Student: How does a binder grip a site that mixes greasy side chains, charges and exposed backbone? The target is CbiX, a cobalamin biosynthesis protein from Kyrpidia.

Target: MAGTAVLLIGHGSQLQTAAEDMYRVMDDLKRSGRWDIVEAAFLEITPPSIPEGIERCINQGAGRVVIVPYFLHLGKHVLRDLPRIIEEAGRRHPGIQIGLGGHLGYDPRLALIVEERAEQALAAMDTAVG

Starting nanobody, numbered sequentially: QVQLQESGGGLVQAGGSLRLSCAASGNFLYIINAGWYRQAPGKERELVAGIDFEGETKYADSVKGRFTISRDNAKNTVYLQMNSLKPEDTAVYYCAVIVLLSDDNDVLQLYWGQGTQVTVSS

Predicted starting complex, target first:
């Protein structure tokens, strides 16, 4: 029986390097050894599309796909776009469990990251003065 | 755990009516999307009718004007009123729902019913 896939999703971008941070997170997930399958997909512009990403997970033997948005904000995509994509994938593959995990949103670890970035910038600004 | 209980299927003469029901129960907050799908022998499962979080509906061309999807949020139940039934409507009908499991970052999951047989005799 197949394992669980994590499908990280981004918005997509014409800028070729825009997804690099998400790919680094994806690589970290793969190295953790906790997940059988880790794939990436995008809402628009950048391949693969989310339906293609789900297919890639299934083709690797996933029996369960958890979609995790690599977004701080999830607006209309949660209630309009993603449910429709999930329904269609379920129609094509009725034996596969498909769900949406929470997006990044709020986490106290994000506040620590913001503080670190502010401190790094202030240090650079002080060095430039002197 | 979420369970879907489908009911309302059966045998009916052409021109008749049936009302399918799908009641969702278990540990979830509410239904986001729901739909009725059907699968006849040797065919792929197809969307018959869908209803989204805002109440917007969509229908397969073959059932427009004859079938009506609706939902009762208080009962977590989705309905399909099927009128003017034809032999080609014969299929196993499946309820599908996407439910909100947690509003912390909006965790969703798709669930399927076990299917209910609808047979339309000529």
């Amino acid at each position: 029986m197949a394992g669980t896939a994590v499908l990280l999703i981004g918005h997509g971008s014409q800028l070729q390097t825009a997804a690099e941070d998400m790919y680094r997170v994806m690589d970290d997930l793969k190295r953790s050894g906790r997940w059988d399958i880790v794939e990436a997909a995008f809402l628009e512009i950048t391949p693969p599309s989310i339906p293609e990403g789900i297919e890639r997970c299934i083709n690797q033997g996933a029996g369960r796909v958890v979609i995790v948005p690599y977004f701080l904000h999830l607006g209309k995509h949660v209630l309009r776009d993603l449910p429709r994509i999930i329904e269609e994938a379920g129609r094509r593959h009725p034996g596969i469990q498909i769900g949406l995990g929470g997006h990044l949103g709020y986490d106290p670890r994000l506040a620590l990251i913001v503080e670190e970035r502010a401190e790094q910038a202030l240090a650079a600004m002080d060095t430039a003065v002197g | 755990q979420v369970q879907l209980q489908e009911s309302g299927g059966g045998l009916v003469q052409a021109g008749g009516s049936l009302r399918l029901s799908c009641a969702a129960s278990g540990n979830f907050l509410y239904i986001i999307n729901a739909g009725w799908y059907r699968q006849a022998p040797g065919k792929e499962r197809e969307l018959v009718a869908g209803i989204d979080f805002e109440g917007e509906t969509k229908y397969a061309d073959s059932v427009k004007g004859r079938f009506t999807i609706s939902r009762d949020n208080a009962k977590n139940t989705v309905y399909l009123q099927m009128n003017s039934l034809k032999p080609e409507d014969t299929a196993v009908y499946y309820c599908a729902v996407i439910v909100l499991l947690s509003d912390d970052n909006d965790v969703l999951q798709l669930y399927w019913g076990q299917g209910t047989q609808v047979t339309v005799s000529s």

Tutor: It must cover nonpolar surface while finding partners for the polar groups it buries. All structures and binding changes here are computed, and none is confirmed by measurement.

Student: Binder Asn33 touches target Pro83 and hydrogen-bonds to Glu87, while Val107 grazes the target's Leu100 to Gly102. Does arginine in place of Asn33, with threonine in place of Val107, strengthen binding?

Tutor: No, predicted binding weakens sharply, and no reliable pose emerges. Either substitution could be responsible.

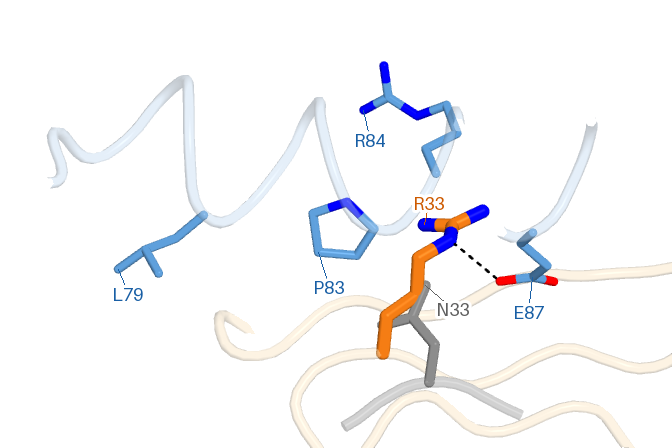
Arginine in place of Asn33 near Pro83 and Glu87, with the old side chain gray, the new orange and target residues blue. In every panel, a dashed line is a polar contact in that particular model; the text goes by what most predictions agree on, which may be fewer bonds.

Student: In CDR3, Ile98 rests on target Pro83, Ile86 and Glu87; Asn105 touches Gly102 and hydrogen-bonds with His103. With asparagine in place of Ile98 and lysine in place of Asn105, would binding stay the same?

Tutor: No, it is predicted to fall steeply, leaving no dependable pose. Losing nonpolar contact or hydrogen bonds could explain it.

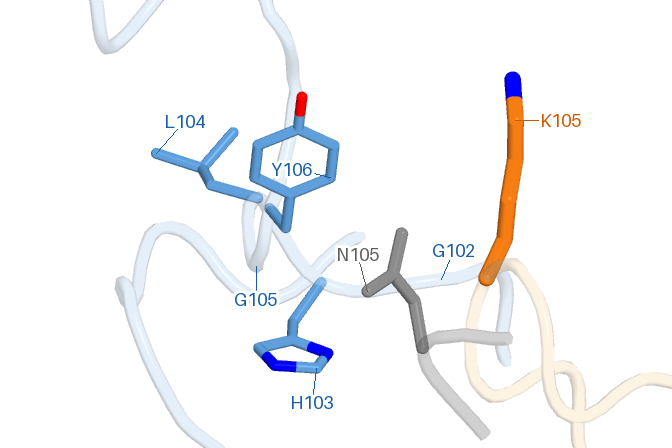
Lysine in place of Asn105, near target Gly102 and His103.

Student: In CDR1, Ile32 only brushes target Leu79 and Pro83. Does tyrosine in place of Ile32, with arginine in place of Asn33, make the binder less effective?

Tutor: No, more effective by prediction, and this becomes the parent sequence. Tyr32 hydrogen-bonds to the backbone of target Leu79 and covers Pro83. Arg33 lies against Pro83 and Arg84 and forms a salt bridge with Glu87. These gains seem to outweigh some lost CDR3 contacts. Arginine's earlier setback may reflect Thr107 or the absence of Tyr32.

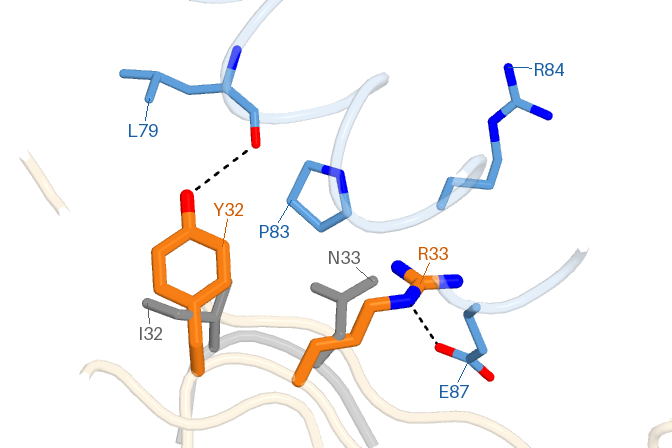
Tyrosine in place of Ile32 and arginine in place of Asn33, near target Leu79, Pro83, Arg84 and Glu87.

Student: Binder Gly35 skims target Glu87; Leu110 rests on target Ile86 and pairs backbones with target Ile98. How does a variant fare with serine in place of Arg33, glutamate in place of Gly35 and arginine in place of Leu110?

Tutor: Far worse, with no trustworthy predicted pose. Plausibly it loses the salt bridge, repels Glu87 and puts charge against nonpolar Ile86.

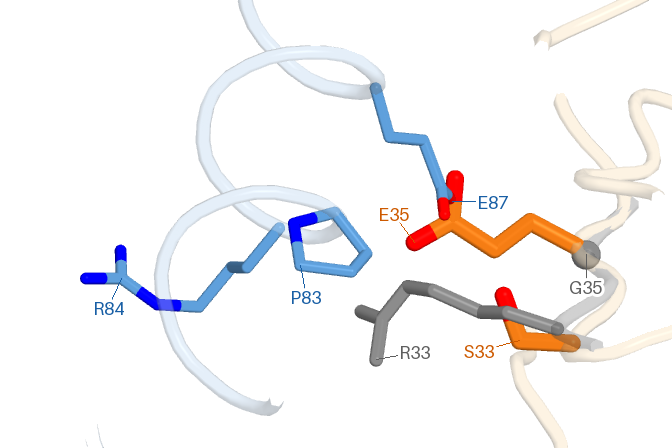
Serine in place of Arg33 and glutamate in place of Gly35, overlaid on the parent's pose near target Glu87.

Student: Asn105 now just touches target Gly102; Leu108 meets target Leu100 through side chain and backbone. True or false: phenylalanine in place of Asn105, with methionine in place of Leu108, boosts affinity.

Tutor: True, predicted affinity rises, giving a new parent sequence. Phe105 lies on Gly102, while Met108 keeps the Leu100 contacts and also reaches Pro83. Binder Ile98 regains target Ile86. Broader nonpolar coverage may help, though neither substitution is isolated.

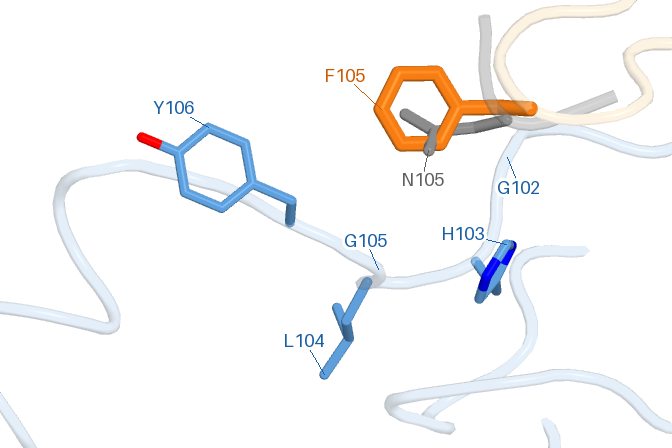
Phenylalanine in place of Asn105, near target Gly102 and His103.

Student: Gln109, between Val107 and Leu110 along CDR3, lightly touches the target's Gln97 to Gly99. How does affinity compare with threonine in place of Val107, asparagine in place of Gln109 and glutamate in place of Leu110?

Tutor: It falls far short in the prediction, without a settled pose. A carboxylate against target Ile86, near Glu87, is one likely cost.

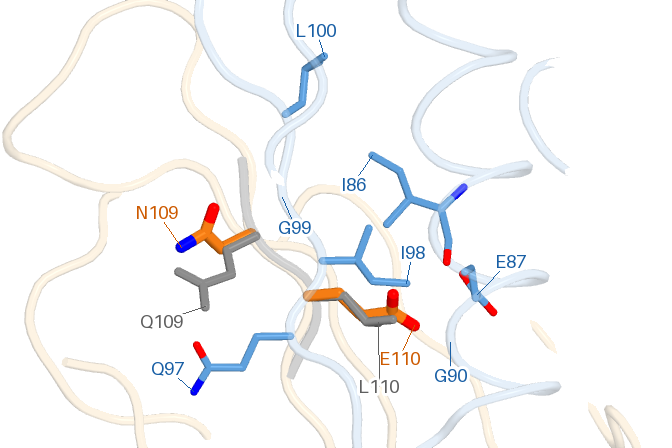
Asparagine in place of Gln109 and glutamate in place of Leu110, overlaid on the parent's pose near target Ile86 and Gln97 to Gly99.

Student: Arg33 pairs with target Glu87 but sits near positive Arg84; binder Ile98 covers Pro83 and Ile86. Do leucine in place of Arg33 and valine in place of Ile98 strengthen binding?

Tutor: No, predicted binding weakens greatly, and the pose is uncertain. Removing like-charge repulsion apparently cannot offset losing the salt bridge and shortening Ile98.

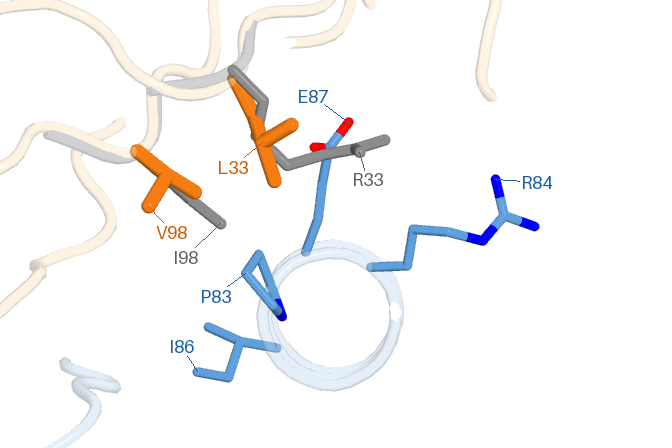
Leucine in place of Arg33 and valine in place of Ile98, overlaid on the parent's pose near target Pro83, Arg84, Ile86 and Glu87.

Student: Binder Asp106 touches target Leu79. Would binding be unchanged with glycine in place of Asp106 and leucine in place of Ile98?

Tutor: No, it is expected to decrease, and the parent stays. Leu98 keeps target Pro83 but loses Ile86, Gly106 only grazes Leu100, and Arg33 no longer rests on Arg84. Isoleucine's branching may fit this helix better.

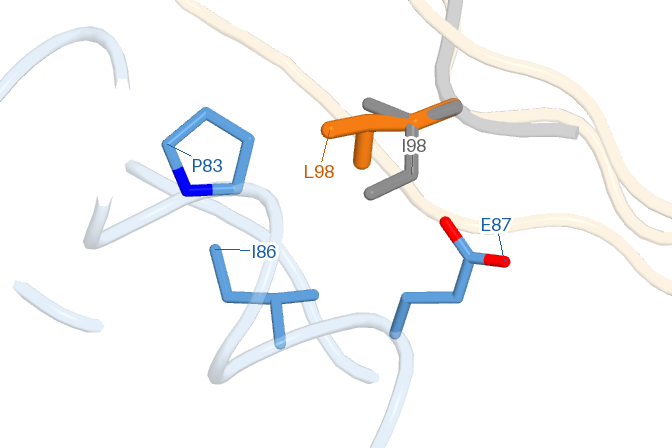
Leucine in place of Ile98, near target Pro83, Ile86 and Glu87.

Student: Glu54 in CDR2 has no lasting target contact. Do glutamine in place of Glu54, arginine in place of Gly35 and histidine in place of Leu110 make the binder less effective?

Tutor: Yes, much less effective by prediction, with no credible pose. Arginine may crowd the space by target Glu87, and histidine may suit Ile86 poorly.

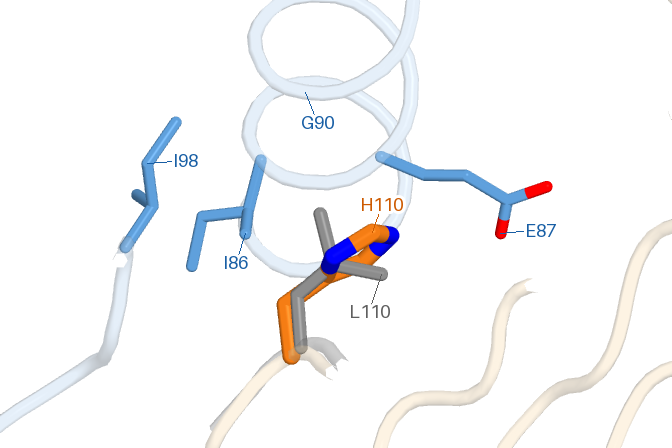
Histidine in place of Leu110, overlaid on the parent's pose near target Ile86 and Ile98.

Student: Returning to the residues touching target Glu87, Leu79 and Ile86, how do serine in place of Arg33, leucine in place of Asp106 and proline in place of Leu110 fare?

Tutor: Far worse, and the modelled pose is unreliable. Serine cannot form the salt bridge, and proline lacks an amide hydrogen, which probably disturbs pairing with the target strand.

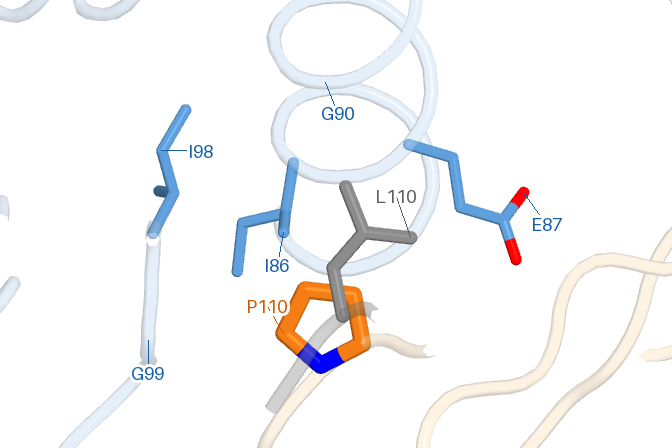
Proline in place of Leu110, near target Ile86 and Ile98.

Student: Binder Ile98 and Met108 share target Pro83. True or false: phenylalanine in place of Ile98, with valine in place of Met108, raises affinity.

Tutor: False; predicted affinity drops sharply. Phe98 touches target Pro83, Ile86 and Glu87, but Val108 misses Pro83 and Tyr32 loses its hydrogen bond. The bulky ring may shift its neighbors.

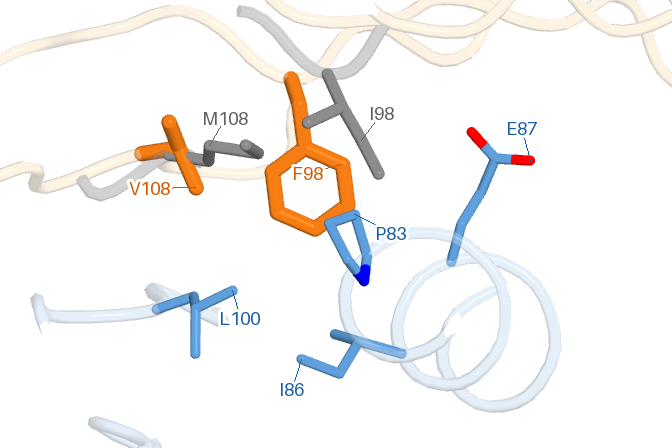
Phenylalanine in place of Ile98 and valine in place of Met108, near target Pro83, Ile86 and Leu100.

Student: Arg33 holds its salt bridge and Val107 merely skims the target strand. How does affinity compare with tyrosine in place of Arg33 and isoleucine in place of Val107?

Tutor: It is predicted to fall well short. Tyr33 hydrogen-bonds to target Glu87 and Ile107 reaches Gly101, but these apparently cannot replace arginine's charge pairing and contact with Pro83 and Arg84.

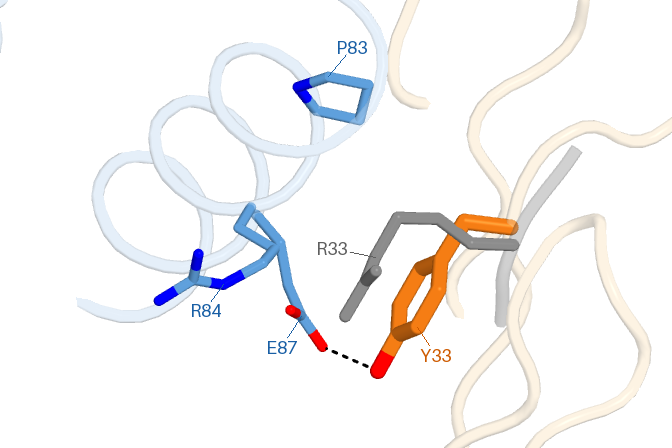
Tyrosine in place of Arg33, near target Pro83, Arg84 and Glu87.

Student: Phe105 covers target Gly102, and Leu110 covers Ile86. Do leucine in place of Phe105 and alanine in place of Leu110 strengthen binding?

Tutor: No, predicted binding weakens greatly. Leu105 makes no stable contact. Ala110 keeps its backbone bond but loses target Ile86, suggesting that backbone pairing alone is insufficient.

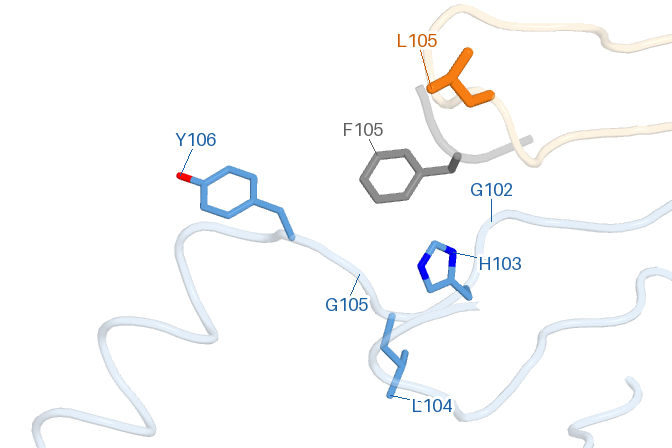
Leucine in place of Phe105, near target Gly102 and His103.

Student: Binder Gly35, Ile98 and Leu110 all face the target helix carrying Ile86 and Glu87. With alanine in place of Gly35, leucine in place of Ile98 and valine in place of Leu110, would binding stay the same?

Tutor: No, a large decrease is predicted, with no convincing pose. The changes are chemically mild, so shape probably matters here.

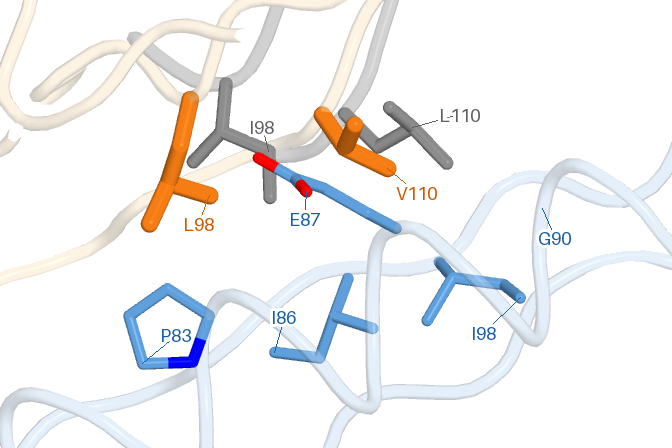
Leucine in place of Ile98 and valine in place of Leu110, near target Pro83, Ile86 and Glu87.

Student: Lys58 in CDR2 makes no steady contact, while Phe105 and Asp106 touch target Gly102 and Leu79. Do arginine in place of Lys58, proline in place of Phe105 and glycine in place of Asp106 make the binder less effective?

Tutor: No, more effective by prediction, so they are kept. Arg58 still makes no steady contact and Pro105 hardly touches target Gly102, but Gly106 pairs backbones with Gly102, and Gln109 settles on Gly99. Proline and glycine may together reshape the loop, since Gly106 lacked that bond in the Leu98 variant.

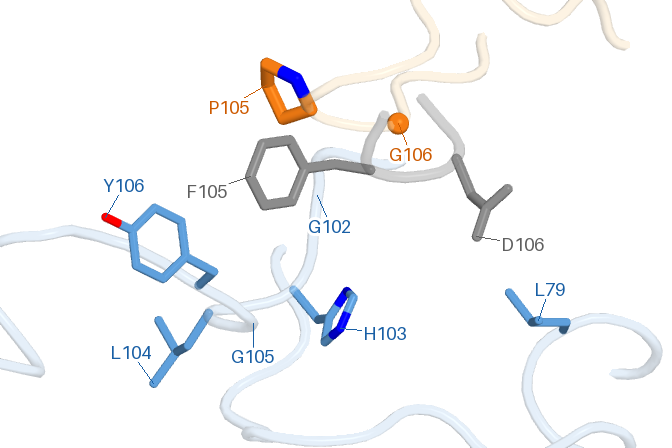
Proline in place of Phe105 and glycine in place of Asp106, near target Leu79 and Gly102.

Student: Which design is best overall?

Tutor: This last one, predicted to bind far better than the start, with a confidently modelled interface: QVQLQESGGGLVQAGGSLRLSCAASGNFLYIYRAGWYRQAPGKERELVAGIDFEGETRYADSVKGRFTISRDNAKNTVYLQMNSLKPEDTAVYYCAVIVLLSDDPGVMQLYWGQGTQVTVSS

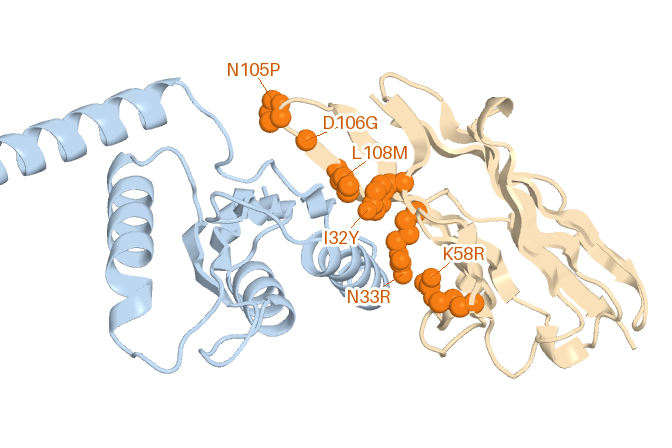
The final complex, with the target pale blue, the binder pale orange and side chains differing from the start as orange spheres.

Student: So what does this target want?

Tutor: Against its helices, the predictions favor aromatic Tyr32 at Leu79 and Pro83, positive Arg33 opposite Glu87, and nonpolar Ile98 and Leu110 over Ile86. Along its strand, they favor backbone bonds from binder Gly106, Met108 and Leu110 to target Gly102, Leu100 and Ile98, with Pro105 possibly shaping the loop. Framework residues Tyr37, Glu44, Arg45 and Trp112, never varied, gather around target Arg91.

The predictions argue against giving up Arg33, enlarging Gly35, or changing the shape or polarity of binder Ile98 and Leu110. Because substitutions always come in groups, each individual preference remains an inference.